A lysine on one of the target's helices stands out at this site, with several of the binder's side chains gathered around it. The target is Rpo5, a subunit of the archaeal DNA-directed RNA polymerase, and the binder is a 120-residue nanobody. Every structure and outcome here is computed, so these are predictions of binding rather than measurements.

The target sequence is: MFTKTKSQLEKPKMSIKKHNLVPKHTLLTDKQKEKLLADLHVTIKELPKIRLSDSAIQPLEAKSNDIIKISRESRSAGNSVYYRIVIE

The starting nanobody is: QVQLQESGGGLVQAGGSLRLSCAASGSTSGIDIMGWYRQAPGKQRELLASIRRDGGPYYADSVKDRFTISRDNAKNTVYLQINSLKPEDTAVYYCNSVIRLGIAGFLEYWGQGTQVTVSS

Here is the predicted structure of the unmutated complex.
């Protein structure tokens, strides 16, 4: 899942806090989406949802039916990765 | 926690072969997918192959005719046979394992990588 993807979200330029740990949100490519659904053995309808209006994904300029990868790094517990489908 | 250790890299002549191994240790009972990626200097890490617990493999188009992934679930070990090596295959090769947390949640673990260098 660490192939070429769209740019990671940047925080607003007025932010002064450096220790706010925000999960990384990225869009999947069409190939990554196809592989994910095959690996999960699920349809798009079964995925958890995120609205297009959600502030966490607005800079990604996502469209309905895009899949968002949400990840948090942990130095000792592995990376937490979650997927959500964009809805209107 | 899962720890991953790659081995089997090294220096090889063009046209040669290597067999990479990756052993998982720790809390391994939940590992669903294991995979291999590589990263050449200045490039992004790319998925090469992955394999589910049930043995279902996936291969990137760029390597499907030359690379073979296999898995020994009893040893929690994944293998990548890499044949007909070319200088452009020179990279650090990384092992990855994935534990499913539910419908759409995962824990990913990464090894530290093994260098493969292909000389012309």
């Amino acid at each position: 899942m660490f192939t070429k993807t769209k740019s990671q979200l940047e925080k607003p330029k007025m932010s002064i806090k450096k220790h706010n740990l925000v999960p990384k949100h990225t869009l999947l490519t069409d190939k990554q989406k196809e592989k994910l659904l095959a690996d999960l053995h699920v349809t798009i309808k079964e995925l958890p949802k995120i609205r297009l209006s959600d502030s966490a994904i607005q800079p990604l300029e996502a469209k309905s039916n895009d899949i968002i990868k949400i990840s948090r790094e942990s130095r000792s517990a592995g990376n937490s990765v979650y997927y959500r489908i964009v809805i209107e | 926690q899962v720890q991953l250790q790659e081995s089997g890299g090294g220096l090889v002549q063009a046209g040669g072969s290597l067999r990479l191994s990756c052993a998982a240790s720790g809390s391994t009972s939940g590992i669903d997918i294991m995979g291999w990626y590589r990263q050449a200097p200045g490039k992004q890490r790319e998925l090469l192959a992955s394999i589910r617990r049930d043995g279902g493999p996936y291969y990137a188009d760029s390597v499907k005719d030359r690379f073979t992934i296999s898995r020994d679930n009893a040893k929690n070990t994944v293998y990548l046979q890499i044949n007909s090596l070319k200088p452009e295959d020179t990279a650090v090769y990384y092992c990855n394992s994935v534990i499913r947390l539910g419908i759409a949640g995962f824990l990913e673990y990464w090894g530290q990588g093994t260098q493969v260098t292909v000389s012309s």

Numbering runs sequentially along each chain, with no antibody scheme applied. The lysine is the target's K35, and D39 and L40 follow it on the helix. Nearby, the binder's CDR3 pairs backbone to backbone with a target strand at N79, V81 and Y83. Mutations are all in the binder, each made on the running best, which at the outset is the starting design.

The first mutant is Y58S, in CDR2, where the tyrosine packs against the target's K35. Regarding the target, this variant is predicted to be a worse binder than the running best. The model no longer places it with confidence. An aromatic ring makes a good bed for the aliphatic stretch of a lysine, and serine is probably too small to provide one.

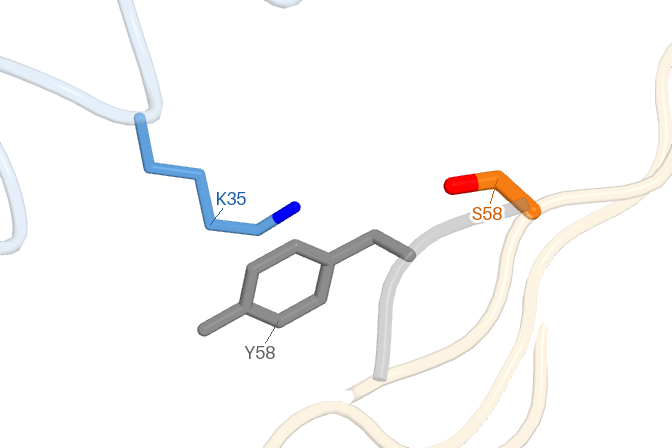
Y58S beside the target's K35, with the old side chain in gray, the new one in orange and target residues in blue. These views use one predicted model apiece and draw its polar contacts as dashes; a bond that most other predictions lack is treated as absent in the text.

S50M, also in CDR2, replaces a serine that hydrogen-bonds to the same lysine. I'd call it a predicted loser for binding the target, and no reliable pose emerges. Methionine has no hydroxyl to offer the lysine's amino group, and its extra length may crowd the spot.

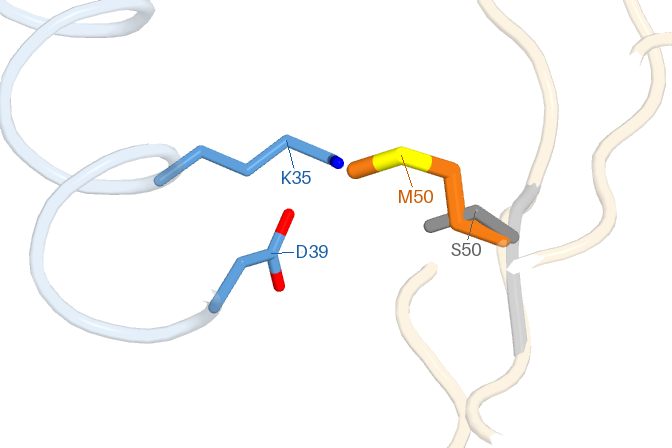
S50M overlaid on the earlier design's pose, with the target's K35 and D39.

R52T changes a CDR2 arginine that only brushes the target's A38, D39 and H41. The model's output is impaired binding, with the placement left uncertain. Such light contact hardly explains the loss, though a positive charge near D39 could help without packing tightly.

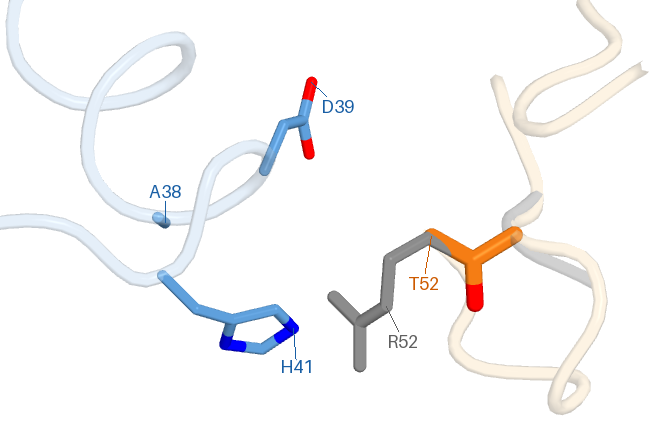
R52T superposed on the earlier design's pose, near the target's A38, D39 and H41.

Y109E moves to the end of CDR3, where the tyrosine lies against the target's loop residues A77 and G78. Relative to the running best, the mutation makes the predicted interaction weaker, and the model cannot settle on a complex. Alanine and glycine present a flat surface with no countercharge, which presumably suits a ring better than a carboxylate.

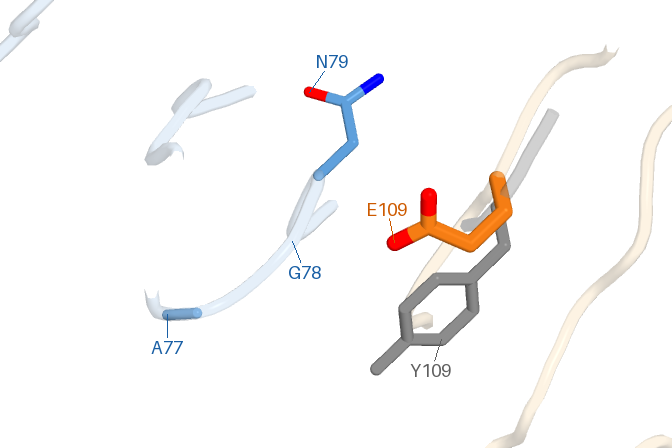
Y109E with the target's A77, G78 and N79.

In CDR1, I33R replaces an isoleucine that packs on the target's D39. Predicted binding deteriorates, and there is no trustworthy structure to inspect. An arginine beside an aspartate looks attractive on paper, but I suspect this position needs a compact side chain, and the binder's R52 already supplies positive charge nearby.

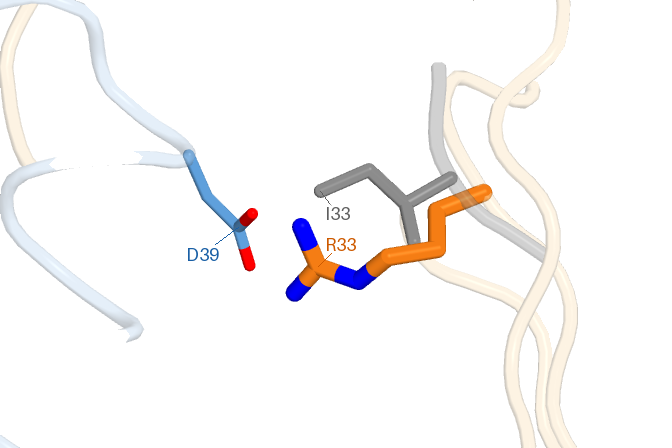
I33R next to the target's D39.

L107E alters a CDR3 leucine resting on S80 of the target strand. The variant is predicted to be about as good a binder as the running best. The glutamate hydrogen-bonds to S80, so a polar contact seems to stand in for a nonpolar one at little net cost. The leucine stays.

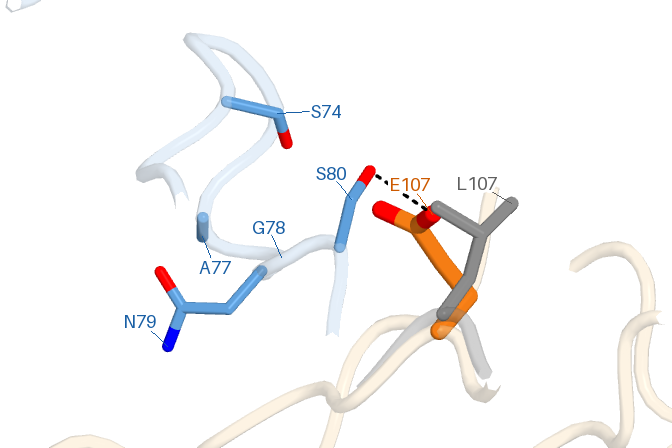
L107E among the target's S74, A77, G78, N79 and S80.

Next door, E108D shortens a glutamate that makes a backbone hydrogen bond with the target's N79 and packs on V81. I'd call this one a loser for predicted binding, and its pose is unresolved. The charge is unchanged, so the likelier causes are shorter reach toward V81 and aspartate's poorer fit to an extended backbone.

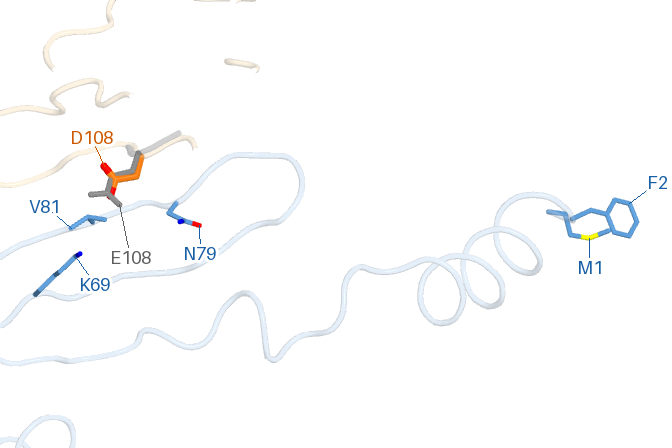
E108D with the target's M1, F2, K69, N79 and V81.

Y109H returns to the tyrosine lying over the target's A77 and G78. The model reports essentially unaltered binding. Histidine only grazes A77, while the binder's L107 shifts its packing from the target's S80 to G78. Set beside the glutamate result, this suggests that a largely neutral ring is acceptable even with little contact, perhaps helped by the leucine's move. The tyrosine is kept.

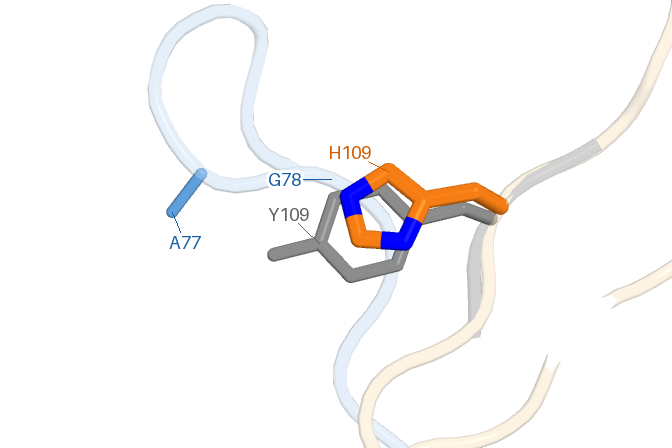
Y109H over the target's A77 and G78.

L107G removes the side chain that sits on the target's S80 in the running best. The computed interaction becomes weaker, with no dependable pose. Glycine gives up the contact and also loosens the backbone, which may matter in the middle of a segment that pairs with a strand.

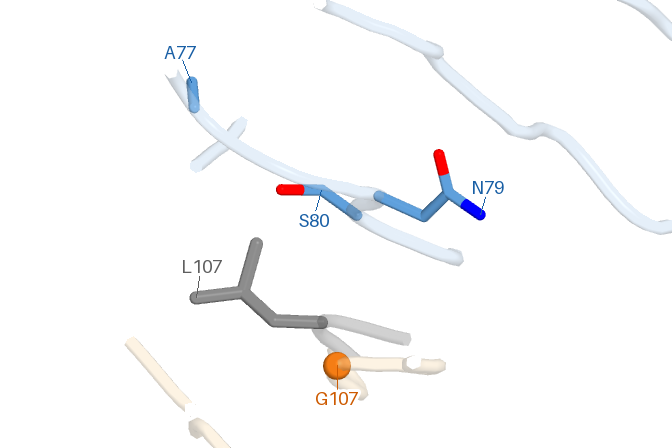
L107G near the target's A77, N79 and S80.

R100E reverses the charge of a CDR3 arginine that packs on the target's L40 and hydrogen-bonds to its backbone. Binding deteriorates in the prediction, and the model is unsure where the nanobody sits. Glutamate cannot donate a hydrogen bond to a backbone carbonyl, and it probably brings unwelcome negative charge toward the target's D39.

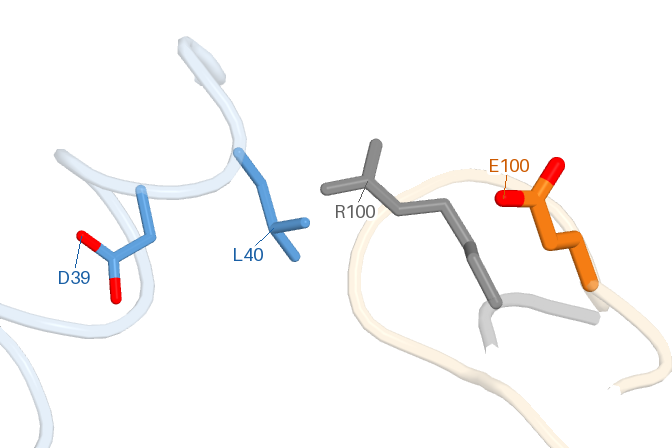
R100E beside the target's D39 and L40.

R100K swaps that same arginine, with its hold on the target's L40, for another basic residue. This variant is predicted to bind worse than the running best, again without a convincing pose. Positive charge alone is apparently insufficient. Both results fit a need for the guanidinium group, with its reach, flat face and multiple hydrogen-bond donors.

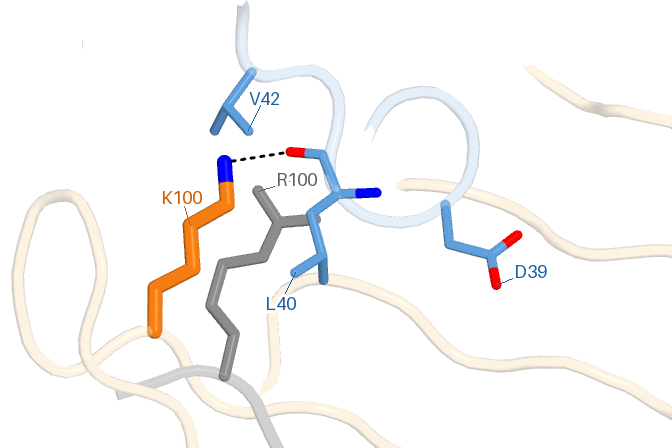
R100K with the target's D39, L40 and V42.

I103D changes a CDR3 isoleucine in glancing contact with the target's L40 and E46. I'd call it a predicted loser, and the complex is poorly defined. The lost contact is slight, so the trouble may lie in putting a carboxylate near both a leucine and another acid.

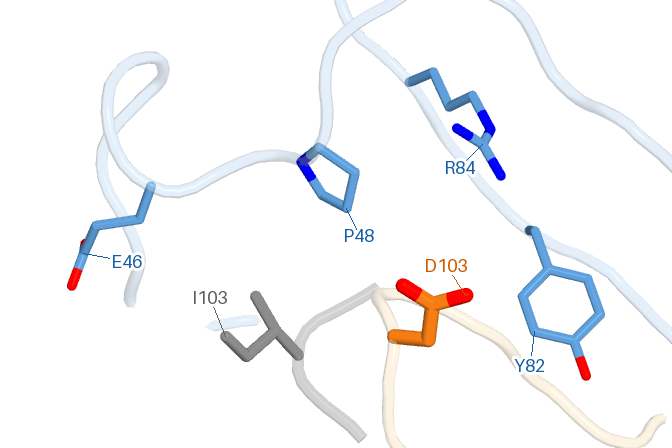
I103D laid onto the earlier design's pose, with the target's E46, P48, Y82 and R84.

L107S puts a small polar residue in place of the leucine on the target's S80. The model gives impaired binding and no firm placement. Since leucine and glutamate both serve while glycine and serine fall short, side-chain length seems to count for more here than polarity.

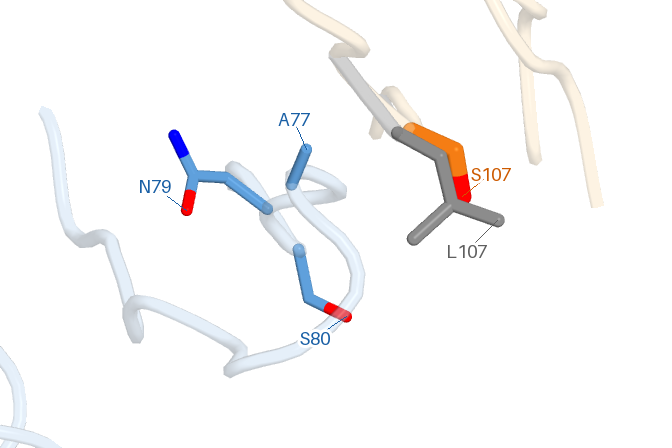
L107S alongside the target's A77, N79 and S80.

G105D adds a side chain at a CDR3 glycine that makes only faint contact with the target's V81 and Y82. Relative to the running best, it makes the predicted interaction far stronger. The aspartate packs on Y82, while the binder's L107 loses its packing on S80. The new side chain probably fills unused space over the strand and steadies the backbone, and its charge should suit the target's nearby R84. This mutant becomes the running best.

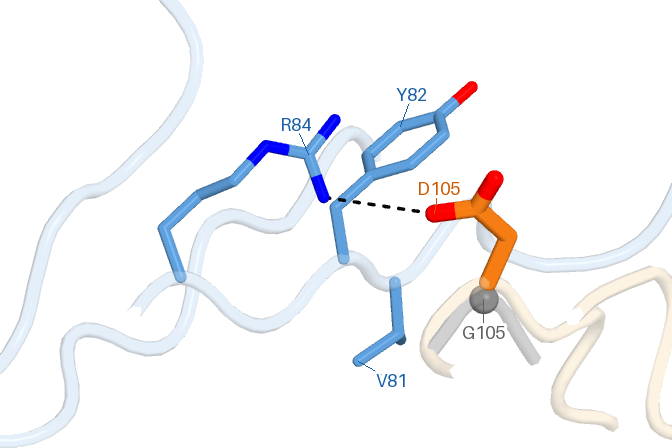
G105D facing the target's V81, Y82 and R84.

On that background, V98Q changes a valine near the base of CDR3 that has no persistent contact with the target. Predicted binding improves. The glutamine makes no lasting contact either, so the contacts leave the gain unexplained, although an indirect effect on the shape of CDR3 is possible. The mutation is carried forward with G105D.

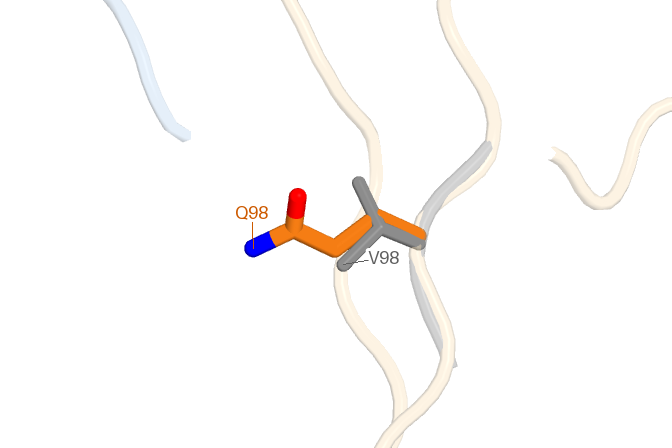
V98Q, with no target residue close enough to be drawn.

D105V replaces the new aspartate, which in the running best both packs on the target's Y82 and forms a salt bridge with R84. The variant is predicted to be a worse binder. Valine still packs on Y82 but cannot make the salt bridge. With glycine and valine both trailing aspartate, I infer that the charge pairing contributes something beyond filling the space.

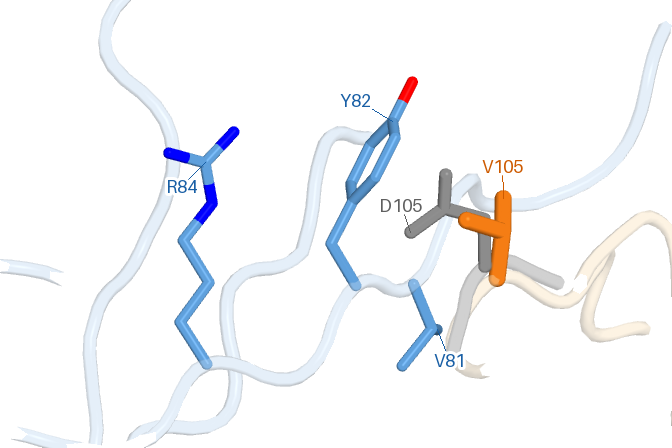
D105V with the target's V81, Y82 and R84.

S50T adds a methyl group to the CDR2 serine that hydrogen-bonds to the target's K35. I'd call it neutral for predicted binding. Threonine keeps the hydrogen bond and also packs on the lysine, to no clear benefit. Together with the methionine result, that points to a small hydroxyl-bearing residue as what matters, and the serine remains.

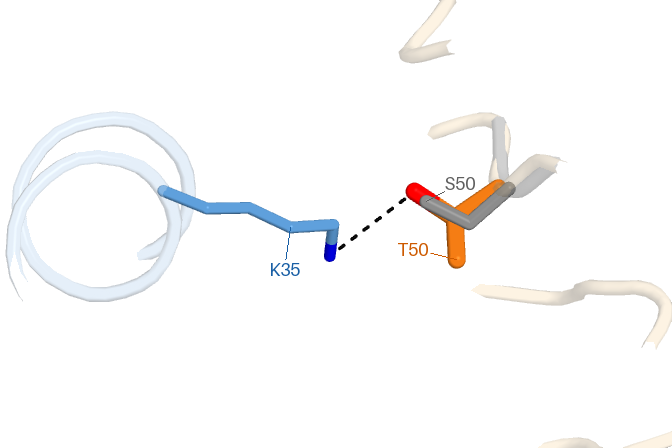
S50T against the target's K35.

R52T comes up again, now in a running best where the arginine packs on the target's D39 and forms a salt bridge with it. The model's output is severely impaired binding. Threonine makes no steady contact and the pose shifts. The binder's I33 comes off D39, and its L47 and S50 both lose K35. The arginine appears to anchor this face of the nanobody to the helix, which would also fit the earlier loss with the same mutation.

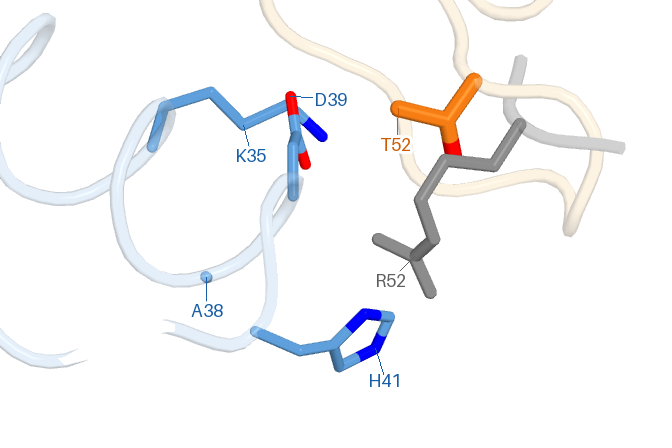
R52T near the target's K35, A38, D39 and H41.

The best design overall carries G105D and V98Q. It is predicted to bind far better than the starting nanobody, though the modelled interface is only moderately confident.

Its sequence is: QVQLQESGGGLVQAGGSLRLSCAASGSTSGIDIMGWYRQAPGKQRELLASIRRDGGPYYADSVKDRFTISRDNAKNTVYLQINSLKPEDTAVYYCNSQIRLGIADFLEYWGQGTQVTVSS

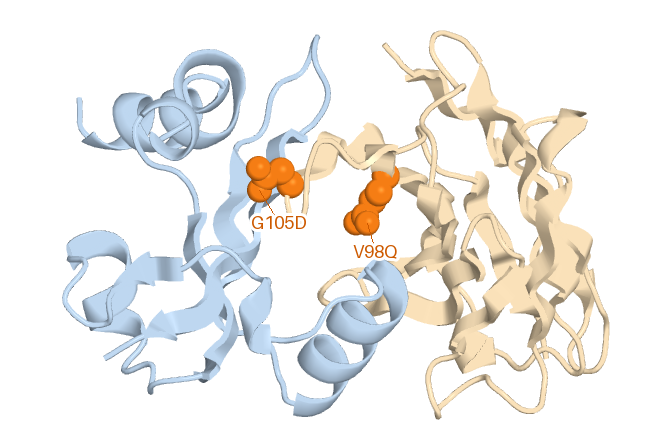
The final complex, with the target in pale blue, the binder in pale orange and the side chains that differ from the start as orange spheres.

The predictions favor a binder that holds the target's helix and strand together. At the helix, the target's K35 wants an aromatic ring at binder position 58 and a small hydroxyl at 50, with framework L47 packing alongside. The target's D39 is best served by arginine at 52 and isoleucine at 33, and its L40 by arginine at 100.

Along the strand, the binder's A104, F106 and E108 supply the backbone pairing, with F106 also packing on the target's L40 and Y83, though 104 and 106 were never varied. The largest predicted gain comes from aspartate at 105, which meets the target's Y82 and R84. Position 107 favors a reasonably long side chain, 108 glutamate over aspartate, and 109 a ring. Glutamine at 98 helps for reasons the contacts do not show.

The changes to avoid, on these predictions, are long side chains at 33 or 50, small ones at 52, 58 or 107, acids at 100, 103 or 109, and lysine as a substitute for the arginine at 100.